The target was a bacterial MPN domain-containing protein.

Target sequence: MKKSVLVISKEHIDFVGKHGEEAYPGEACGIILGHIEDKEDGIFFITKDLKRAKNLSDNPLRFYLDPKDFLQIQEEADKNGLEIIGIYHTHPDHPPIASQYDLESAIEGLFYLILSILGGKPANFKGWVLDQESKVRKFVESEVRVIK

Starting binder sequence: MKKKHITAVEIYSYKNGVRINVDSNDPKDLDLITRELESLGAKRDGNDFIYRGPKEKEDDMIMALLKIKMRRRSEAREPGDIVTWLFKFKEVED

In silico complex, binder last:
């Protein structure tokens, strides 16, 4: 399986952090928009925009992205020539490690960015994609490449 | 010349149900959509999939369609193939 890389600006990482601060102690979630470049040396998820989404989960340690927000964002992205390339969410007071719930709810072909909010403040983040070649459903930690 | 696979999905959301119209030139997409929507309780009528029931099931159907789209996009990374999905969503007031 080719490696996957999310290319994302510091400004957009800060956008996720701010959303997570506002949602704390709950989970924030949203959609990553951009382009996917499938090259011999990797699959590059090139971030151009982020959109917040409503988290419909009743459990503060989980998220459920509103499917109607997903559709609305898809329609707007189409008009702007962008694709939905990933989903972000925050982990209040937990490491940016994909949970079993995250794994079971994950969508093939999307890049997952998880950012920790520790004590209400943004902390570290990690990237994850579903392994499409393994017989066992699992996330593979994937590079988040922060650009200026 | 690249072969284009186009799937158009229009979702009409009613107070107590949903009608999902599917127009696709890709038999694989149509087969996947049919299987998933029928397993969730929709009844097929021509190009329509009709469900009457609770709002949570509409959300399940929307998510199932989005998952199919993303999987198909991921599978179509070969040169010469383009898979395009178009969504429209409309809330319908009775």

All structures and binding outcomes here were computed rather than measured, so experiments might show something different.

The model suggested that E58K+M63I in the binder left affinity lower than in the starting design. Both positions lay in helix 2. Isoleucine rested against target P67 as methionine had, but K58 lost the salt bridge that glutamate had made with target K68. Binder D59 lost its bridge to K68 too, although binder E91 picked one up. Putting a positive charge near that lysine was the likelier problem, and the starting design was kept.

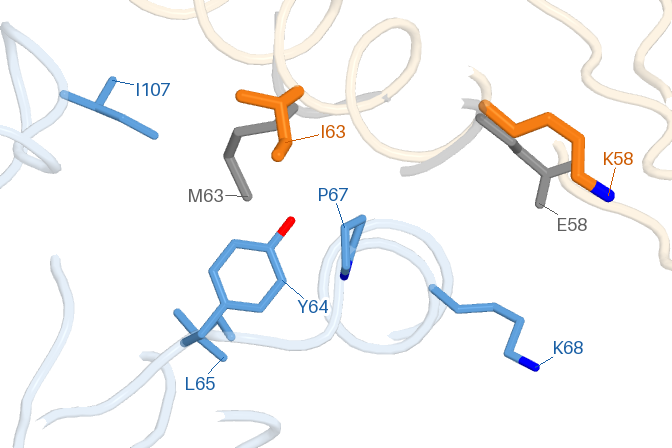
Binder E58K+M63I near target P67, K68 and I107, with old side chains in gray, new ones in orange and target residues in blue. Each close-up shows one of several predicted models, with close polar atoms joined by dashes; the text counts only contacts that most of the models share.

With K55R+R71N in the binder, the complex was predicted to be less stable. In helix 2, R55 brought a positive charge close to target K68, where K55 had made no lasting contact. The shorter N71 only grazed target E108, against which arginine had rested. Either repulsion or lost reach could have been responsible, and neither change was kept.

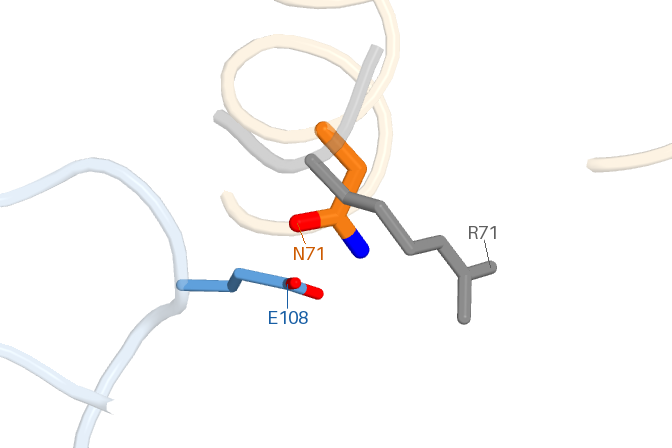
Binder R71N beside target E108.

The predicted binding verdict for F87Y was steady. On binder strand 5, tyrosine kept phenylalanine's contact with target L71 and also reached target Q74, while binder S74 lost its hydrogen bond to target Q132. Gain and loss may have cancelled out, and the starting design stayed.

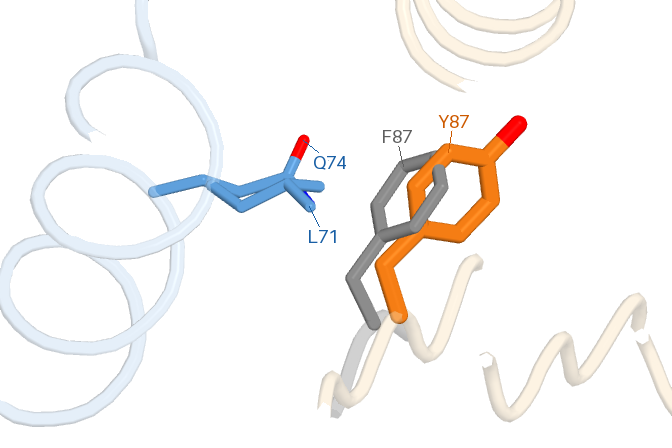
Binder F87Y with target L71 and Q74.

According to the model, M70F raised affinity for the target. This helix 2 side chain sat in a hydrophobic patch formed by target F70, I84, I107 and L110. Phenylalanine kept all of methionine's partners, and binder M63 now touched target F70 as well. A larger, more rigid side chain probably filled the patch better. This variant became the best design so far.

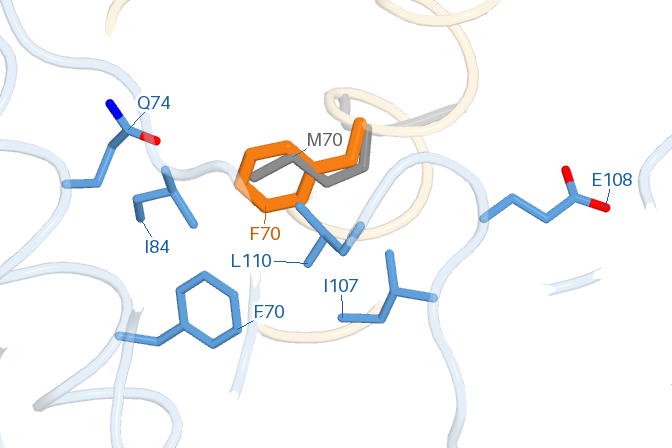
Binder M70F among target F70, I84, I107 and L110.

Once the binder acquired F70I, the modelled complex was less stable. Isoleucine still met target F70, I107 and L110 and added G109, but it no longer reached I84. A new salt bridge from binder K69 to target D78 apparently could not make up for the shorter, branched side chain, so phenylalanine stayed.

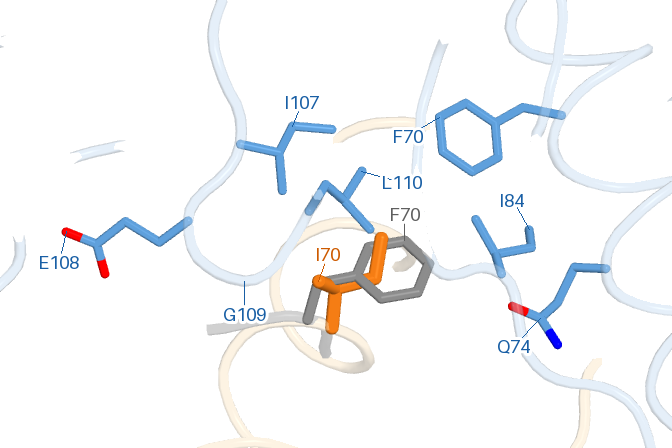
Binder F70I with target F70, I84, I107, G109 and L110.

For E78K+L86K, the computed verdict was improved binding. Neither position, in helix 2 and strand 5 respectively, held a steady target contact before or after, so direct contacts did not explain the result. Nearby, binder R77 gained a salt bridge with target D38 and a contact with target I43. Extra positive charge may have suited the acidic residues around the site. Both changes were carried forward.

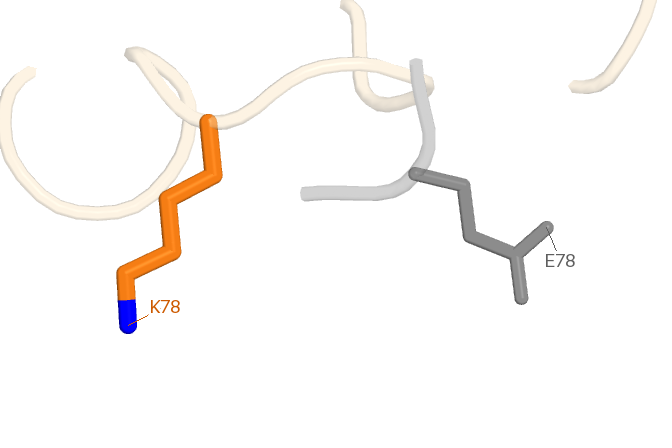
Binder E78K, with the old binder laid onto the new pose and no target residue near enough to draw.

The model put affinity with E58W+F87Y below that of the best design so far. Tryptophan gave up the salt bridge to target K68 and found no other partner, and binder D59 lost its bridge too. Y87 still leaned on target L71. The lost charge pairing was a plausible cause, though the tyrosine could have contributed, and both changes were dropped.

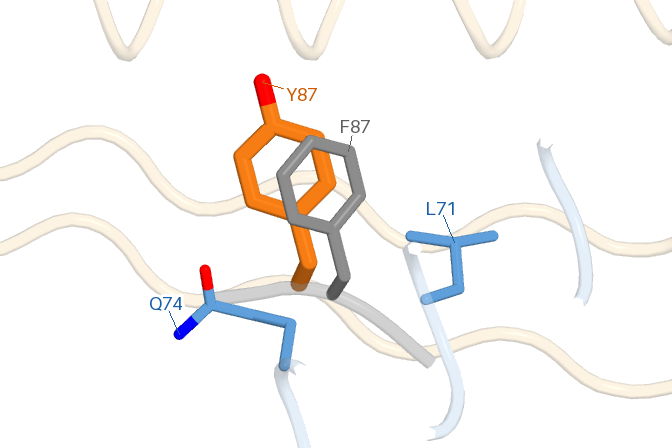
Binder F87Y next to target L71 and Q74.

With Y14R+F70L, the complex was expected to be far less stable. Position 14, on binder strand 1, had no steady target contact either way. Leucine stayed in the hydrophobic patch but, like isoleucine, lost target I84. The binder's links from S74 to target Q132 and from R77 to target D38 also went. That pointed to the missing ring without isolating it, and the variant was set aside.

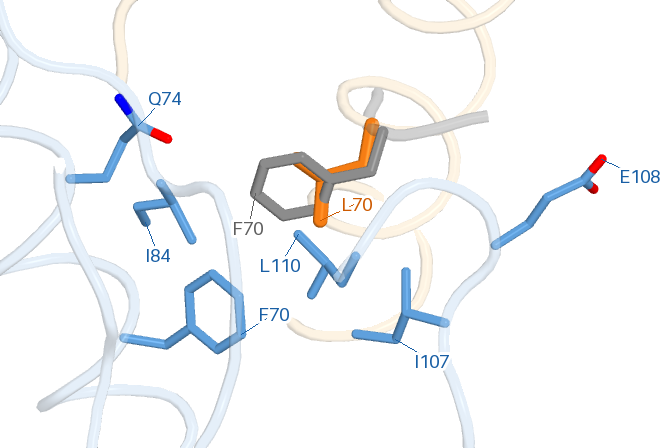
Binder F70L among target F70, I84, I107 and L110.

The predicted verdict on F89R was improved binding. On strand 5, arginine preserved phenylalanine's contacts with target K68 and L71 and the backbone hydrogen bond to target E75, while binder F87 gained target Q74. However, it put a positive charge near K68, and binder E58 lost its salt bridge there, so the contacts did not clearly explain the gain. Perhaps a long side chain with a polar tip better suited this partly charged surface. R89 joined the best design so far.

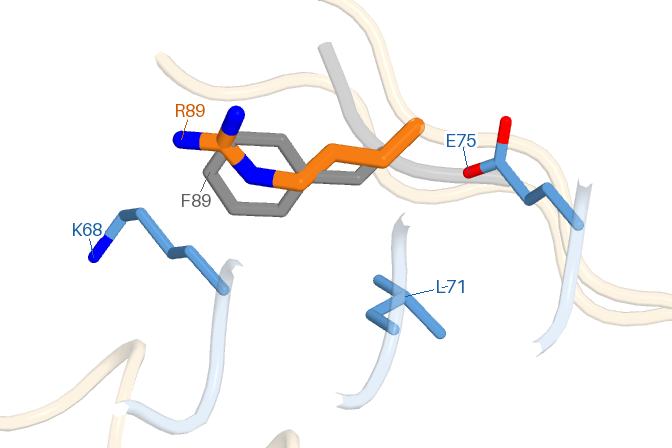
Binder F89R with target K68, L71 and E75.

The model suggested that E58Y left affinity far lower. By then glutamate only brushed target K68, and tyrosine made no lasting contact at all. Binder R89 also came away from K68, and binder F87 from target Q74. The acid may have been balancing the neighbouring positive charges even without a steady salt bridge. E58 was retained.

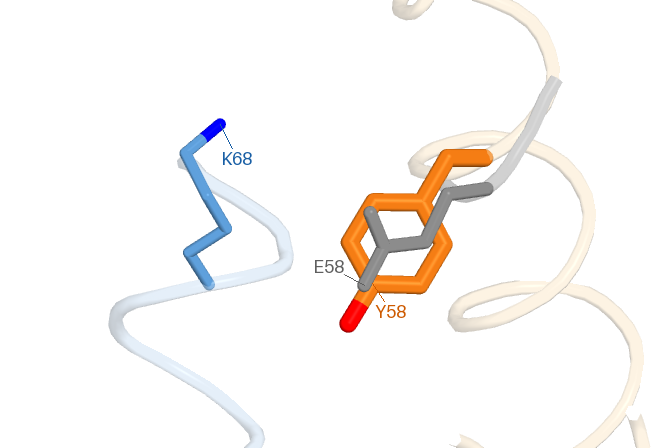
Binder E58Y near target K68.

When the binder took on F70I+F87Q, the predicted complex became far less stable. Isoleucine again traded target I84 for G109, and glutamine kept target L71 but lost Q74. Since F70I had already hurt by itself, giving up another aromatic ring plausibly compounded the damage. Both phenylalanines stayed.

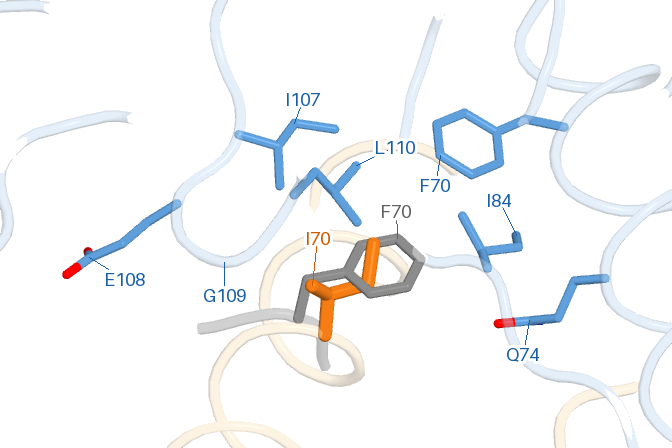
Binder F70I amid target F70, I84, I107, G109 and L110.

The computed binding verdict for R73H+F87H was a worsening. In helix 2, R73 had made a salt bridge with target E83 and a hydrogen bond to the backbone of target I84. Histidine, shorter and mostly neutral, made neither. H87 kept its contacts with target L71 and Q74 and added a hydrogen bond to the L71 backbone, so the lost arginine looked the likelier cause. Neither change was kept.

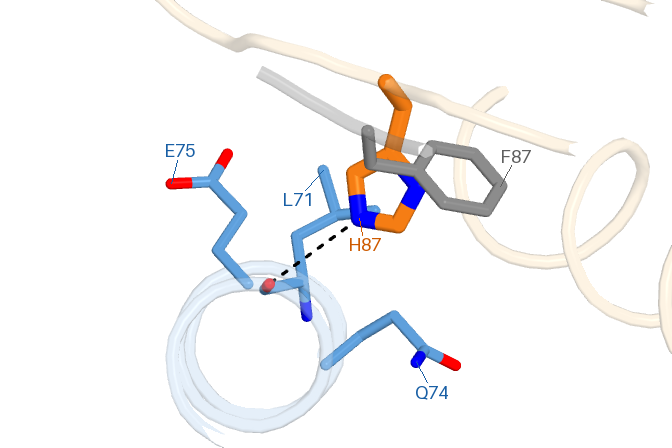
Binder F87H with target L71, Q74 and E75.

In the model, K69M left affinity about where it was. This helix 2 position exchanged a hydrogen bond to target Q74 for a packing contact with the same residue, which binder L66 now touched too. The hydrogen bond therefore seemed replaceable, but the best design so far stayed as it was.

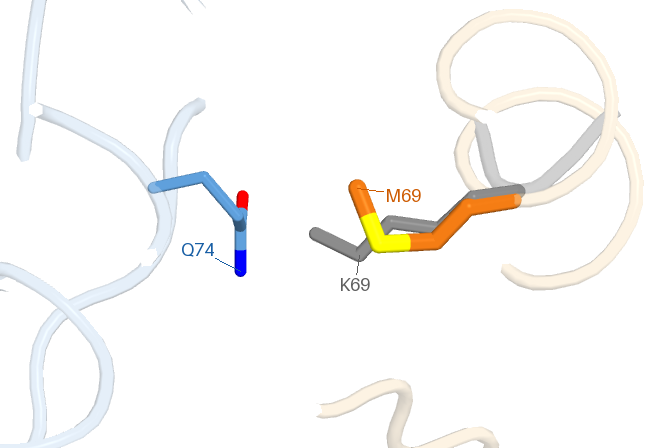
Binder K69M beside target Q74.

With E58K alone, the complex was predicted to be less stable. Lysine lost glutamate's faint contact with target K68. Binder D59 also lost its salt bridge to K68 and its contact with target P67, touching target L71 instead. This suggested that reversing the charge disturbed that end of the helix, and E58 stayed.

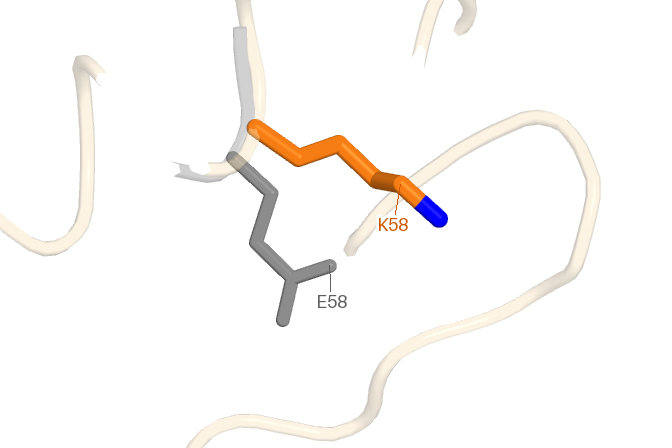
Binder E58K, with the old binder superimposed on the new pose and no target residue close enough to show.

For I62W+R77K, the modelled verdict was weaker binding. Within helix 2, I62 had touched target P67 and L71, whereas the bulkier tryptophan met only L71. Lysine kept the charge at position 77 but lost arginine's salt bridge and packing with target D38. Poor fit, shorter reach or both could have mattered, and the pair was dropped.

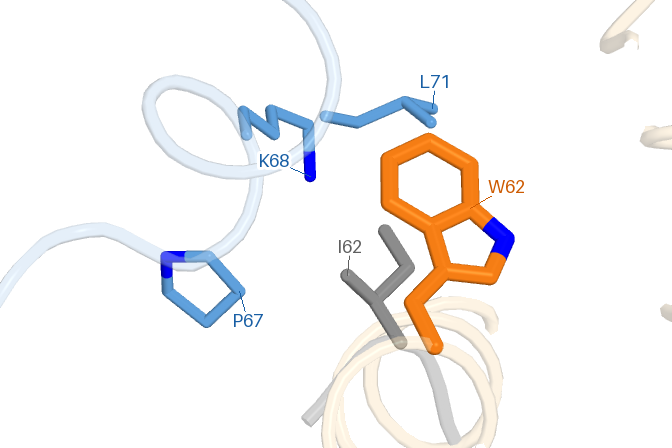
Binder I62W with target P67, K68 and L71.

The model indicated that F87Y, tried again on the best design so far, lowered affinity. Here phenylalanine already reached target L71 and Q74, and tyrosine kept only L71, while binder R77 lost its hold on target D38. A change that had been neutral in the starting design thus seemed to depend on its surroundings. F87 was kept.

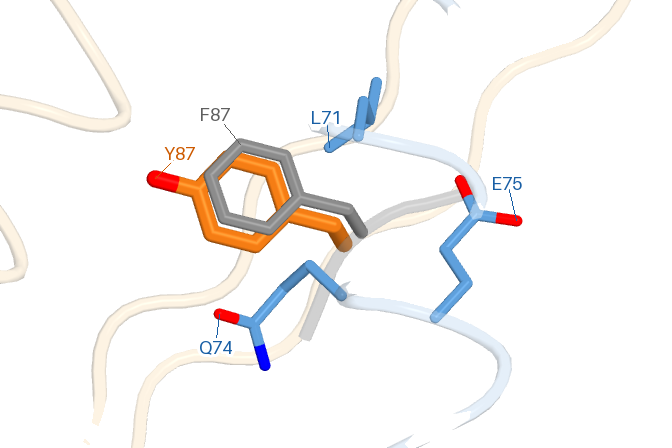
Binder F87Y near target L71, Q74 and E75.

Given F70L+R89F, the binder formed a far less stable complex in the prediction. Leucine again fell short of target I84. F89 still touched target K68 and L71 but lacked the backbone hydrogen bond to target E75, although binder E58 regained its bridge to K68. Each change removed a residue that had helped on its own, so both probably contributed, and neither was kept.

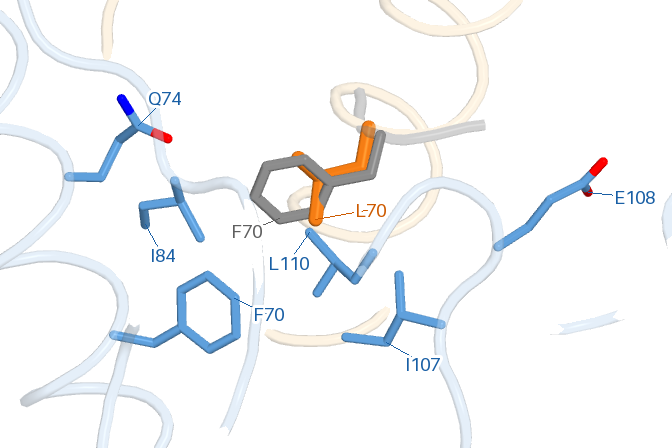
Binder F70L with target F70, I84, I107 and L110.

The predicted verdict for I68L+K69H was improved binding. In helix 2, position 68 had no steady target contact before or after, and histidine only grazed target Q74, to which lysine had hydrogen-bonded. Binder L66, meanwhile, gained contacts with target L71 and Q74. The helix may have settled more snugly, though neither change could be credited separately. Both were carried forward.

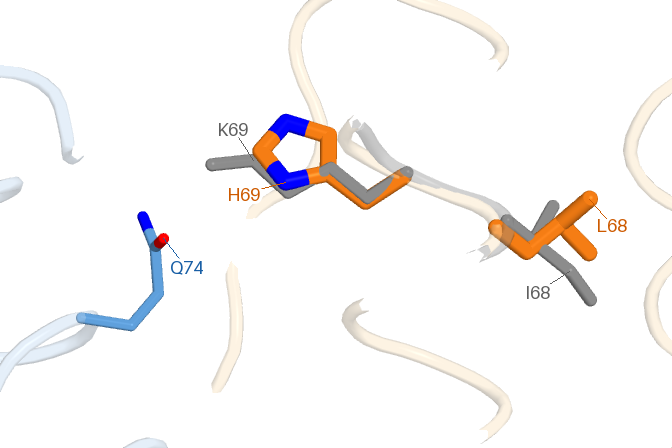
Binder I68L+K69H with target Q74.

That made I68L+K69H+M70F+E78K+L86K+F89R the best design overall. It was predicted to bind far better than the starting design, and its interface was modelled with confidence.

Final binder sequence: MKKKHITAVEIYSYKNGVRINVDSNDPKDLDLITRELESLGAKRDGNDFIYRGPKEKEDDMIMALLKLHFRRRSEARKPGDIVTWKFKRKEVED

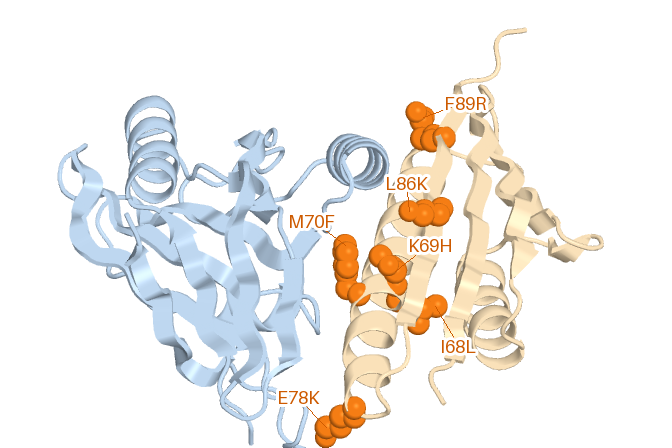
The whole final complex, with the target in pale blue, the binder in pale orange and side chains that differ from the start as orange spheres.

Against this target, the predictions favored a hydrophobic face on binder helix 2. Its centre was phenylalanine at position 70, seated among target F70, I84, I107 and L110, while binder I62, M63 and L66 covered the stretch around target P67, F70 and L71. From strand 5, they favored phenylalanine at 87 against target L71 and Q74, and arginine at 89 along target K68 and L71 with a backbone hydrogen bond to E75.

Around that core, the model preferred acidic binder residues at 58 and 59 near target K68, and arginines at 73 and 77 facing target E83 and D38. Lysines at binder 78 and 86 helped as a pair, and in the final complex they met target E133 and D78 respectively. Binder position 69 was more forgiving, accepting methionine, or histidine alongside L68. The predictions argued against isoleucine or leucine at 70, against replacing the glutamate at 58 even when its contact looked marginal, and against more polar substitutes for F87. Shorter side chains at binder 71, 73 and 77, arginine at 55 and tryptophan at 62 also looked best avoided, though each was tried only alongside another change.